The target was an ACT domain-containing protein from Parapontixanthobacter aurantiacus.

Target sequence (residues cited without a prefix): MIAEMAPVLSRTHYVFAETKDDRLLTRAFDQAFAVIREDEATTLVLPIVGAGKLGIDTKELVEFARIILSVHSDLEGVGLTAAVSTELARCGIACNVIAASRHDHIFVPACAAEEAVERLEQLAKDWGRD

Starting antibody Fv (heavy chain H: and light chain L:, each numbered sequentially): VH: QVQLVQSGAEVKKPGASVKVSCKASGYNFTGFQMHWVRQAPGQGLEWMGYIKPASGKAEYNQKFKDRVTMTRDTSTSTVYMELSSLRSEDTAVYYCARLDQSDGGFDYWGQGTLVTVSS VL: DVVMTQSPLSLPVTLGQPASISCRSSQSVVDSEGNTYLHWFQQRPGQSPRRLIYKVSNRDSGVPDRFSGSGSGTDFTLKISRVEAEDVGVYYCSQDVDYRATFGGGTKVEIK

Predicted complex (target, then binder):
Amino acid sequence: MIAEMAPVLSRTHYVFAETKDDRLLTRAFDQAFAVIREDEATTLVLPIVGAGKLGIDTKELVEFARIILSVHSDLEGVGLTAAVSTELARCGIACNVIAASRHDHIFVPACAAEEAVERLEQLAKDWGRD
Amino acid sequence: QVQLVQSGAEVKKPGASVKVSCKASGYNFTGFQMHWVRQAPGQGLEWMGYIKPASGKAEYNQKFKDRVTMTRDTSTSTVYMELSSLRSEDTAVYYCARLDQSDGGFDYWGQGTLVTVSS
Amino acid sequence: DVVMTQSPLSLPVTLGQPASISCRSSQSVVDSEGNTYLHWFQQRPGQSPRRLIYKVSNRDSGVPDRFSGSGSGTDFTLKISRVEAEDVGVYYCSQDVDYRATFGGGTKVEIK
Repeated sequence: MIAEMAPVLSRTHYVFAETKDDRLLTRAFDQAFAVIREDEATTLVLPIVGAGKLGIDTKELVEFARIILSVHSDLEGVGLTAAVSTELARCGIACNVIAASRHDHIFVPACAAEEAVERLEQLAKDWGRD
Repeated sequence: QVQLVQSGAEVKKPGASVKVSCKASGYNFTGFQMHWVRQAPGQGLEWMGYIKPASGKAEYNQKFKDRVTMTRDTSTSTVYMELSSLRSEDTAVYYCARLDQSDGGFDYWGQGTLVTVSS
Repeated sequence: DVVMTQSPLSLPVTLGQPASISCRSSQSVVDSEGNTYLHWFQQRPGQSPRRLIYKVSNRDSGVPDRFSGSGSGTDFTLKISRVEAEDVGVYYCSQDVDYRATFGGGTKVEIK
């Protein structure tokens, strides 16, 4: 439920790195938060420190923070993602969602992370009031 | 080229207050917590608290919570630490330090501000 | 609060010889994701502290490779393989696992 989503900000920062190199994919696998295969290349969602140790140049990549939504909406699974994305869009905060089996993971630019968490906490409070 | 530039040294009497400023440049000011750490002469480092510049919310070391206030001005990228009811044991160098939230620890420190409390 | 205990408090060393500094935390400094927020700072005389090592063993930018960090659980070590004159100063371990930082008492490294 939106009122109980209880956002938690991870201290780990991430990059979305692109590669076609199968050797890099193998070396990165245990560190990657997510591996997303596309026709053009594979996207690795990696902790930024781990990406640097793998030899990926992260200087030109956007640094993301990850917000974990602690509770699933059992009645509004689509509604939770939509409410979160709409609120962050209203604030001008870019939002990338990776929905996993237990939690939704919200990636925002690291520079906007604290504002994003505060807005989501306020959304939860306002929703519960209704 | 991250820089944290603090206000100058202060001499105060017991019972007074001091407000130290820390002007940040070279990065997105609201994206990082700013912490304050003090060091009495010949002593170690003592954490005082932090402020989240985006919201203005602060957390304080319990030792100081009744006497310290941290604020910020986002238009000037400046944080402030005010310590009231000064005592001689508050004589110290006061540092602002940016938290590197991902790697941990304080990756940039101000130059320090000496506050001397004497009668 | 997490208490950080350093030893020794004073460490006179001969130039070119190794130095080792111990740090123990009173409780875990590992977050829910397995990151260990244990760091080392160097403070040269008259200067602000400088981060040397973050997350146990990662050298900060510009830190010479003679500095290394290690440890696990609640016991951590900073080593200087060959002490140089520029290494004189006070070394602090620190944790900030919940943002509420605490520091060890410091270890003063001097050339004897």

All structures and binding changes described here were predicted by computation, and none was observed experimentally.

## Mutant 1: L:E33D

The substitution L:E33D in CDR-L1 lowered predicted affinity relative to the starting design. The glutamate had formed a hydrogen bond to target S10 and a salt bridge with R66, whereas the mutant could not be placed reliably on the target. Aspartate keeps the charge but is one methylene shorter, which suggested that reach mattered here. The starting design remained the current lead.

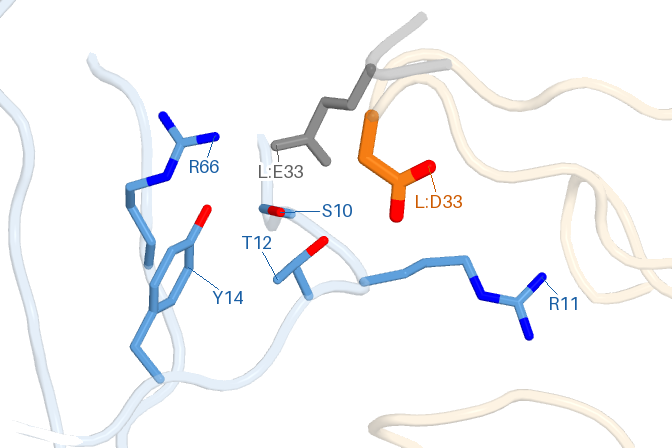
L:E33D overlaid on the earlier pose near target S10, T12 and R66, with the old side chain in gray, the new one in orange and target residues in blue. The close-ups each come from a single predicted structure, whose polar contacts are dashed; the text follows the consensus of the predictions, so the two can differ.

## Mutant 2: H:L99H

In CDR-H3, H:L99H was disfavored by the calculation and was discarded. The leucine had only grazed target R11, and no dependable binding mode emerged with histidine. So light a contact did not explain the result, although a polar ring may have been a poor replacement for an aliphatic side chain supporting the loop.

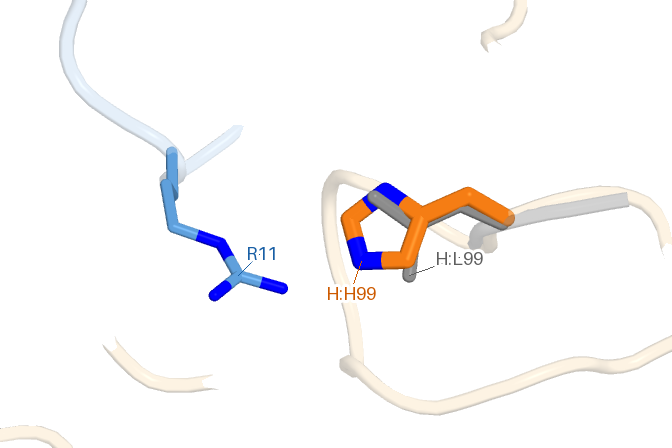
H:L99H overlaid on the earlier pose, beside target R11.

## Mutant 3: H:G31Q

Computed binding went down with H:G31Q in CDR-H1. The glycine had lain in marginal contact with target A110 and C111, and the mutant's placement was uncertain. Glycine fits tight spaces and allows backbone conformations that other residues resist, and either property could have mattered. It was retained.

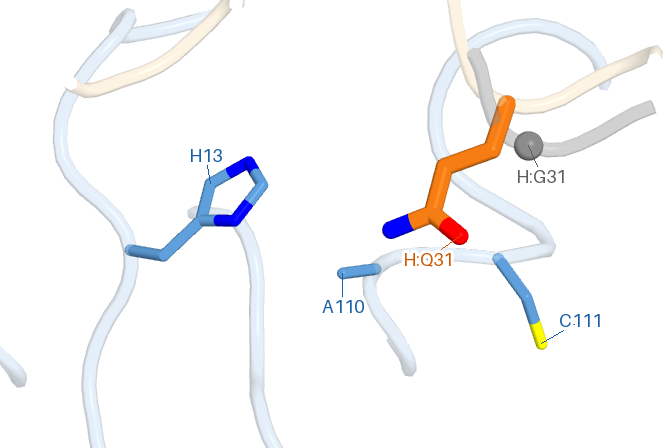
H:G31Q with target H13, A110 and C111.

## Mutant 4: L:N35R

The CDR-L1 mutant L:N35R scored below the current lead and was dropped. Asparagine had made a hydrogen bond to target T12, but the arginine complex was too uncertain for contacts to be assigned. A compact, neutral amide probably suited this position better than a long, charged side chain.

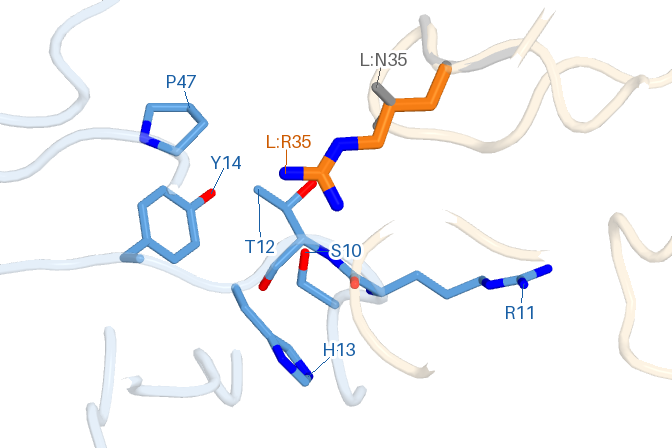
L:N35R superimposed on the earlier pose, with target S10 through Y14 and P47.

## Mutant 5: H:G104M

Introducing H:G104M into CDR-H3 was predicted to be harmful. The glycine had just brushed target R11, and the methionine mutant had no well-defined bound arrangement. The added bulk may have crowded the space near R11 or reshaped the loop. The starting design was again kept.

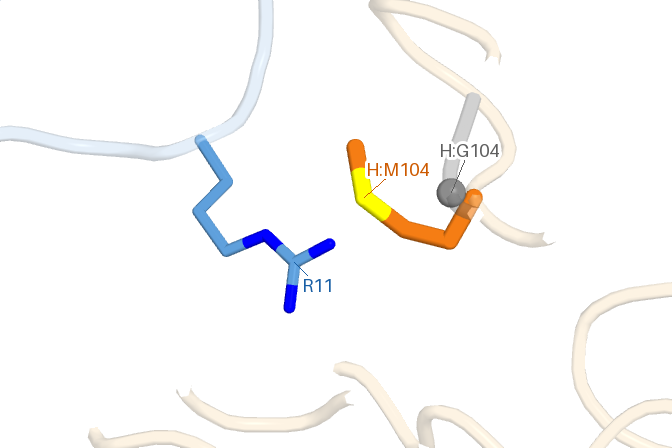
H:G104M beside target R11.

## Mutant 6: L:Y37F

With L:Y37F in CDR-L1, predicted affinity was much higher. Both tyrosine and phenylalanine rested against target R11, so the direct contact survived removal of the hydroxyl. Elsewhere, H:Q101 gained a hydrogen bond to the backbone of target S10.

The tyrosine had shown no hydrogen bond to the target, and burying an unpaired hydroxyl is costly. Its removal may have relieved that cost or let the neighboring loops settle differently, although the contacts alone did not account for so large a gain. This mutant became the current lead.

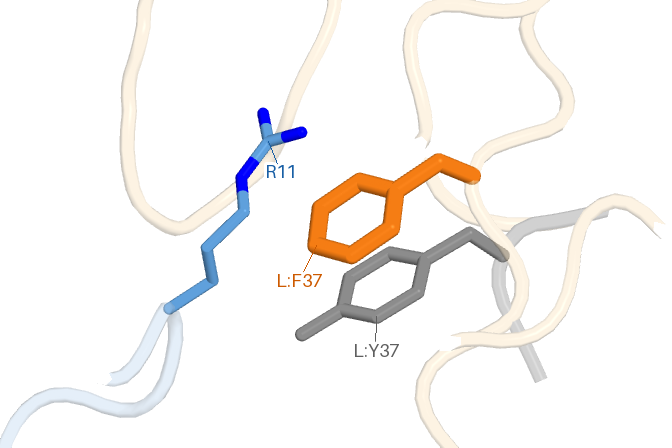
L:Y37F beside target R11.

## Mutant 7: L:F37A

At the same position, L:F37A sent computed binding sharply down. Alanine removed the ring that had lain against target R11, and the antibody no longer had a reliable placement. An aromatic ring offers a broad surface to an arginine side chain, which a methyl group cannot supply. Taken together, tyrosine, phenylalanine and alanine suggested that the ring was valuable and the hydroxyl a liability. L:F37 stayed.

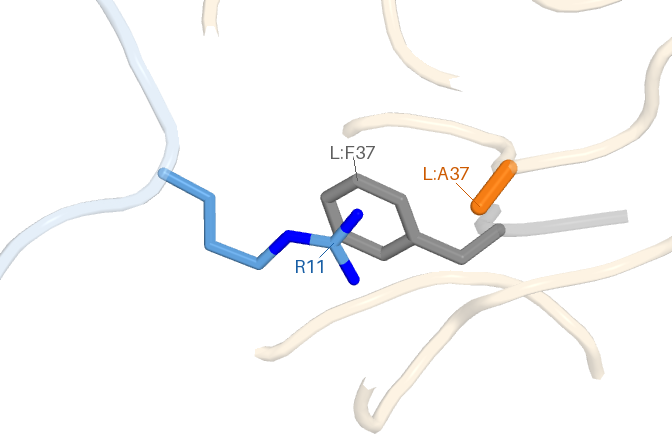
L:F37A beside target R11.

## Mutant 8: H:Q101F

The calculation disfavored H:Q101F in CDR-H3. Glutamine had packed against target L9 and R11 and formed hydrogen bonds to H13 and the S10 backbone, while its own backbone bonded to R11. Phenylalanine kept that main-chain bond and contacted L9, S10, R11 and E114, but gave up the side-chain hydrogen bonds. The large, rigid ring apparently fitted too poorly to repay their loss, and the current lead was unchanged.

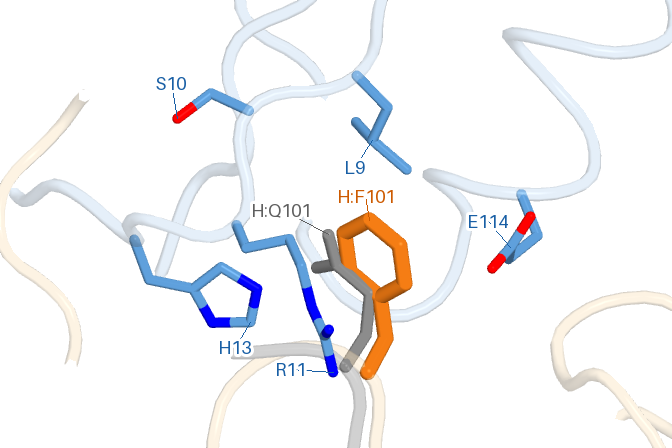
H:Q101F among target L9, S10, R11, H13 and E114.

## Mutant 9: H:Q101I

At the same CDR-H3 site, H:Q101I scored above the current lead. Isoleucine preserved the backbone hydrogen bond to target R11 and the packing against L9 and R11, and added contact with E114. Like phenylalanine, it lost the hydrogen bonds to S10 and H13, so those bonds were evidently dispensable.

Since both replacements were hydrophobic, shape was the likelier distinction. The smaller, branched isoleucine may have filled the site comfortably where the ring, which also pressed on S10, was crowded. H:Q101I was carried forward with L:Y37F.

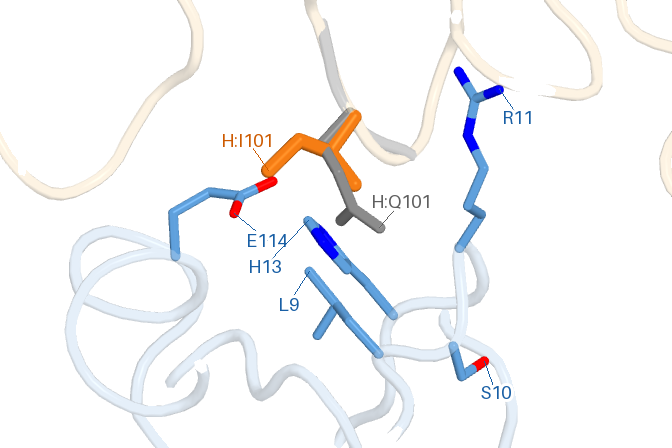
H:Q101I among target L9, S10, R11, H13 and E114.

## Mutant 10: H:G31Y

Predicted affinity was lower after H:G31Y in CDR-H1. In the current lead, glycine made only glancing contact with target C111, E114 and E115. Tyrosine packed against C111 and A112, but hydrogen bonds disappeared elsewhere: from H:N28 to the C111 backbone, from H:T30 to E115, and from H:S102 to the R11 backbone.

The local gain thus seemed to disturb the wider interface. With glutamine also disfavored, the simplest inference was that this position needed the small size or flexibility of glycine, which was kept.

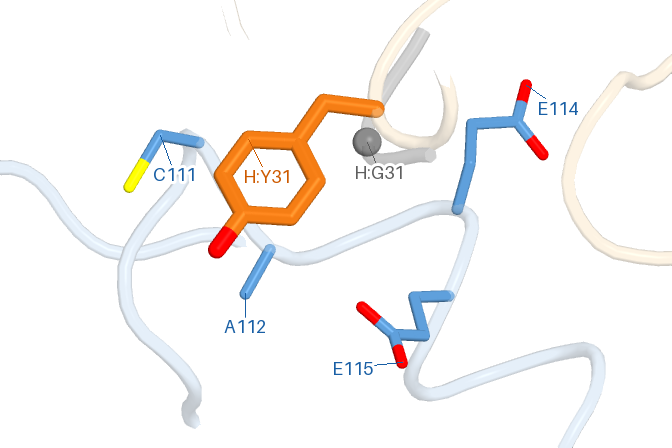
H:G31Y with target C111, A112, E114 and E115.

## Mutant 11: H:D100L

The CDR-H3 substitution H:D100L was predicted to be harmful and was not adopted. Aspartate had scarcely reached target R11, whereas leucine lay against H13, and H:S102 gained a hydrogen bond to that histidine. In the other heavy-chain loops, however, H:T30 lost its hydrogen bond to E115, H:K52 its salt bridge with E118, and H:A54 its packing against E118. The antibody may have shifted toward H13 at the expense of more valuable contacts with the target's acidic helix.

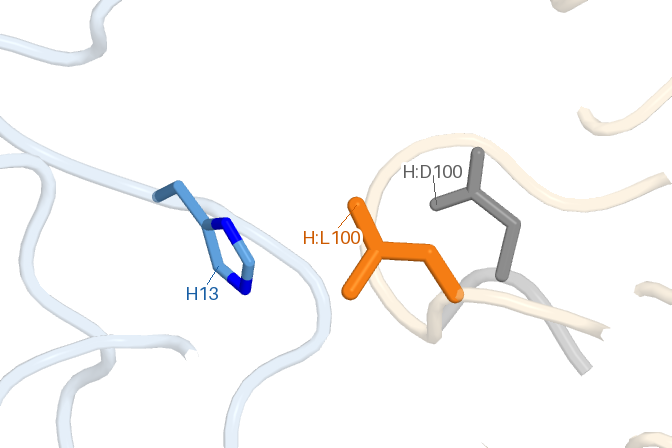
H:D100L beside target H13.

## Mutant 12: H:N28R

Computed binding went up with H:N28R in CDR-H1. Asparagine had formed a hydrogen bond to the backbone of target C111. Arginine instead bonded to the C91 backbone, packed against A112 and made a salt bridge with E115. A main-chain hydrogen bond also appeared between H:G31 and target E114.

Arginine's length and positive charge plausibly suited the edge of the acidic helix. The same exchange had been disfavored at L:N35, illustrating how much the value of a substitution depends on its surroundings. H:N28R joined the current lead.

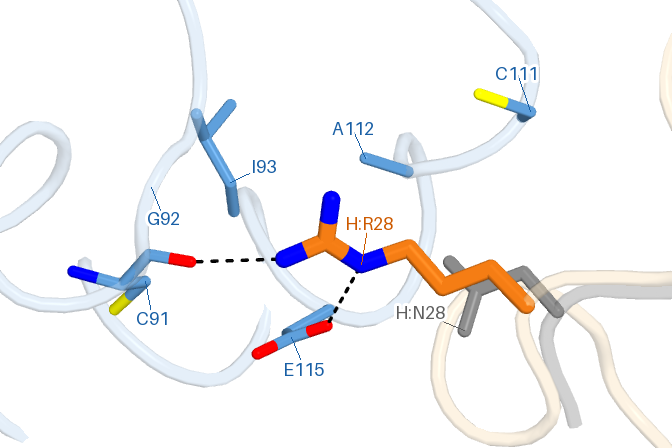
H:N28R with target C91, G92, I93, C111, A112 and E115.

## Mutant 13: H:A58T

In CDR-H2, H:A58T was predicted to be harmless, scoring about level with the current lead. Neither alanine nor threonine made persistent contact with the target, so the added hydroxyl and methyl groups presumably had little to act on. The substitution was not carried forward.

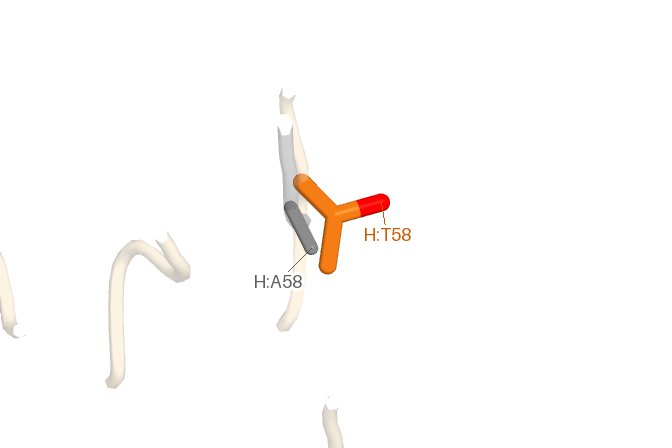
H:A58T, with no target residue near enough to be drawn.

## Mutant 14: H:K52I

The CDR-H2 mutant H:K52I scored far below the current lead. Lysine had both packed against target E118 and formed a salt bridge with it, and no trustworthy complex was obtained with isoleucine. A shorter, branched hydrocarbon cannot pair with a carboxylate, so the loss of charge and reach was the likely cause. H:K52 was retained.

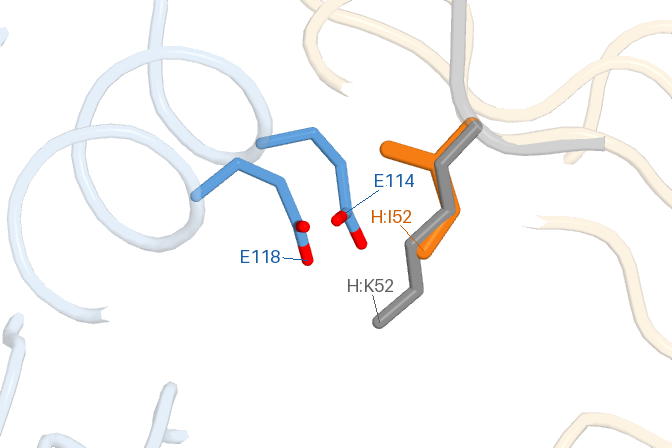
H:K52I overlaid on the earlier pose, with target E114 and E118.

## The resulting design

The best design combined L:Y37F, H:Q101I and H:N28R, and its predicted affinity was much higher than that of the starting antibody.

Final sequence: VH: QVQLVQSGAEVKKPGASVKVSCKASGYRFTGFQMHWVRQAPGQGLEWMGYIKPASGKAEYNQKFKDRVTMTRDTSTSTVYMELSSLRSEDTAVYYCARLDISDGGFDYWGQGTLVTVSS VL: DVVMTQSPLSLPVTLGQPASISCRSSQSVVDSEGNTFLHWFQQRPGQSPRRLIYKVSNRDSGVPDRFSGSGSGTDFTLKISRVEAEDVGVYYCSQDVDYRATFGGGTKVEIK

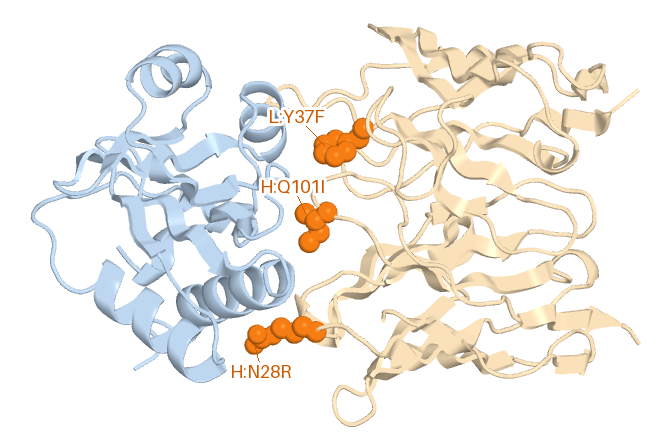
The whole final complex, with the target in pale blue, the antibody in pale orange and the side chains that differ from the start as orange spheres.

The predictions favored a binder that engaged both the target loop around R11 and the acidic helix. At the loop, they preferred a plain aromatic ring at L:F37 and a branched aliphatic side chain at H:I101. In the final model, R11 was also held by a salt bridge from L:D96, packing from L:Y99 and main-chain hydrogen bonds. Nearby, the longer acid at L:E33 reached S10 and R66, and the small amide at L:N35 bonded to T12.

Along the helix, the predictions favored long, positively charged side chains, with H:R28 facing E115 and H:K52 facing E118. The modelled salt bridges from H:K57 to E118 and E121 fitted this pattern, and H:T30, H:Q33 and H:S55 added hydrogen bonds, although these positions were not varied.

The changes most strongly disfavored were removing the ring at L:F37 and replacing the lysine at H:K52 with isoleucine. The calculation also argued against bulky replacements for H:G31 and H:G104, phenylalanine at heavy-chain position 101, histidine at H:L99 and leucine at H:D100. Extra packing was not predicted to help when it came at the cost of established polar contacts with the helix.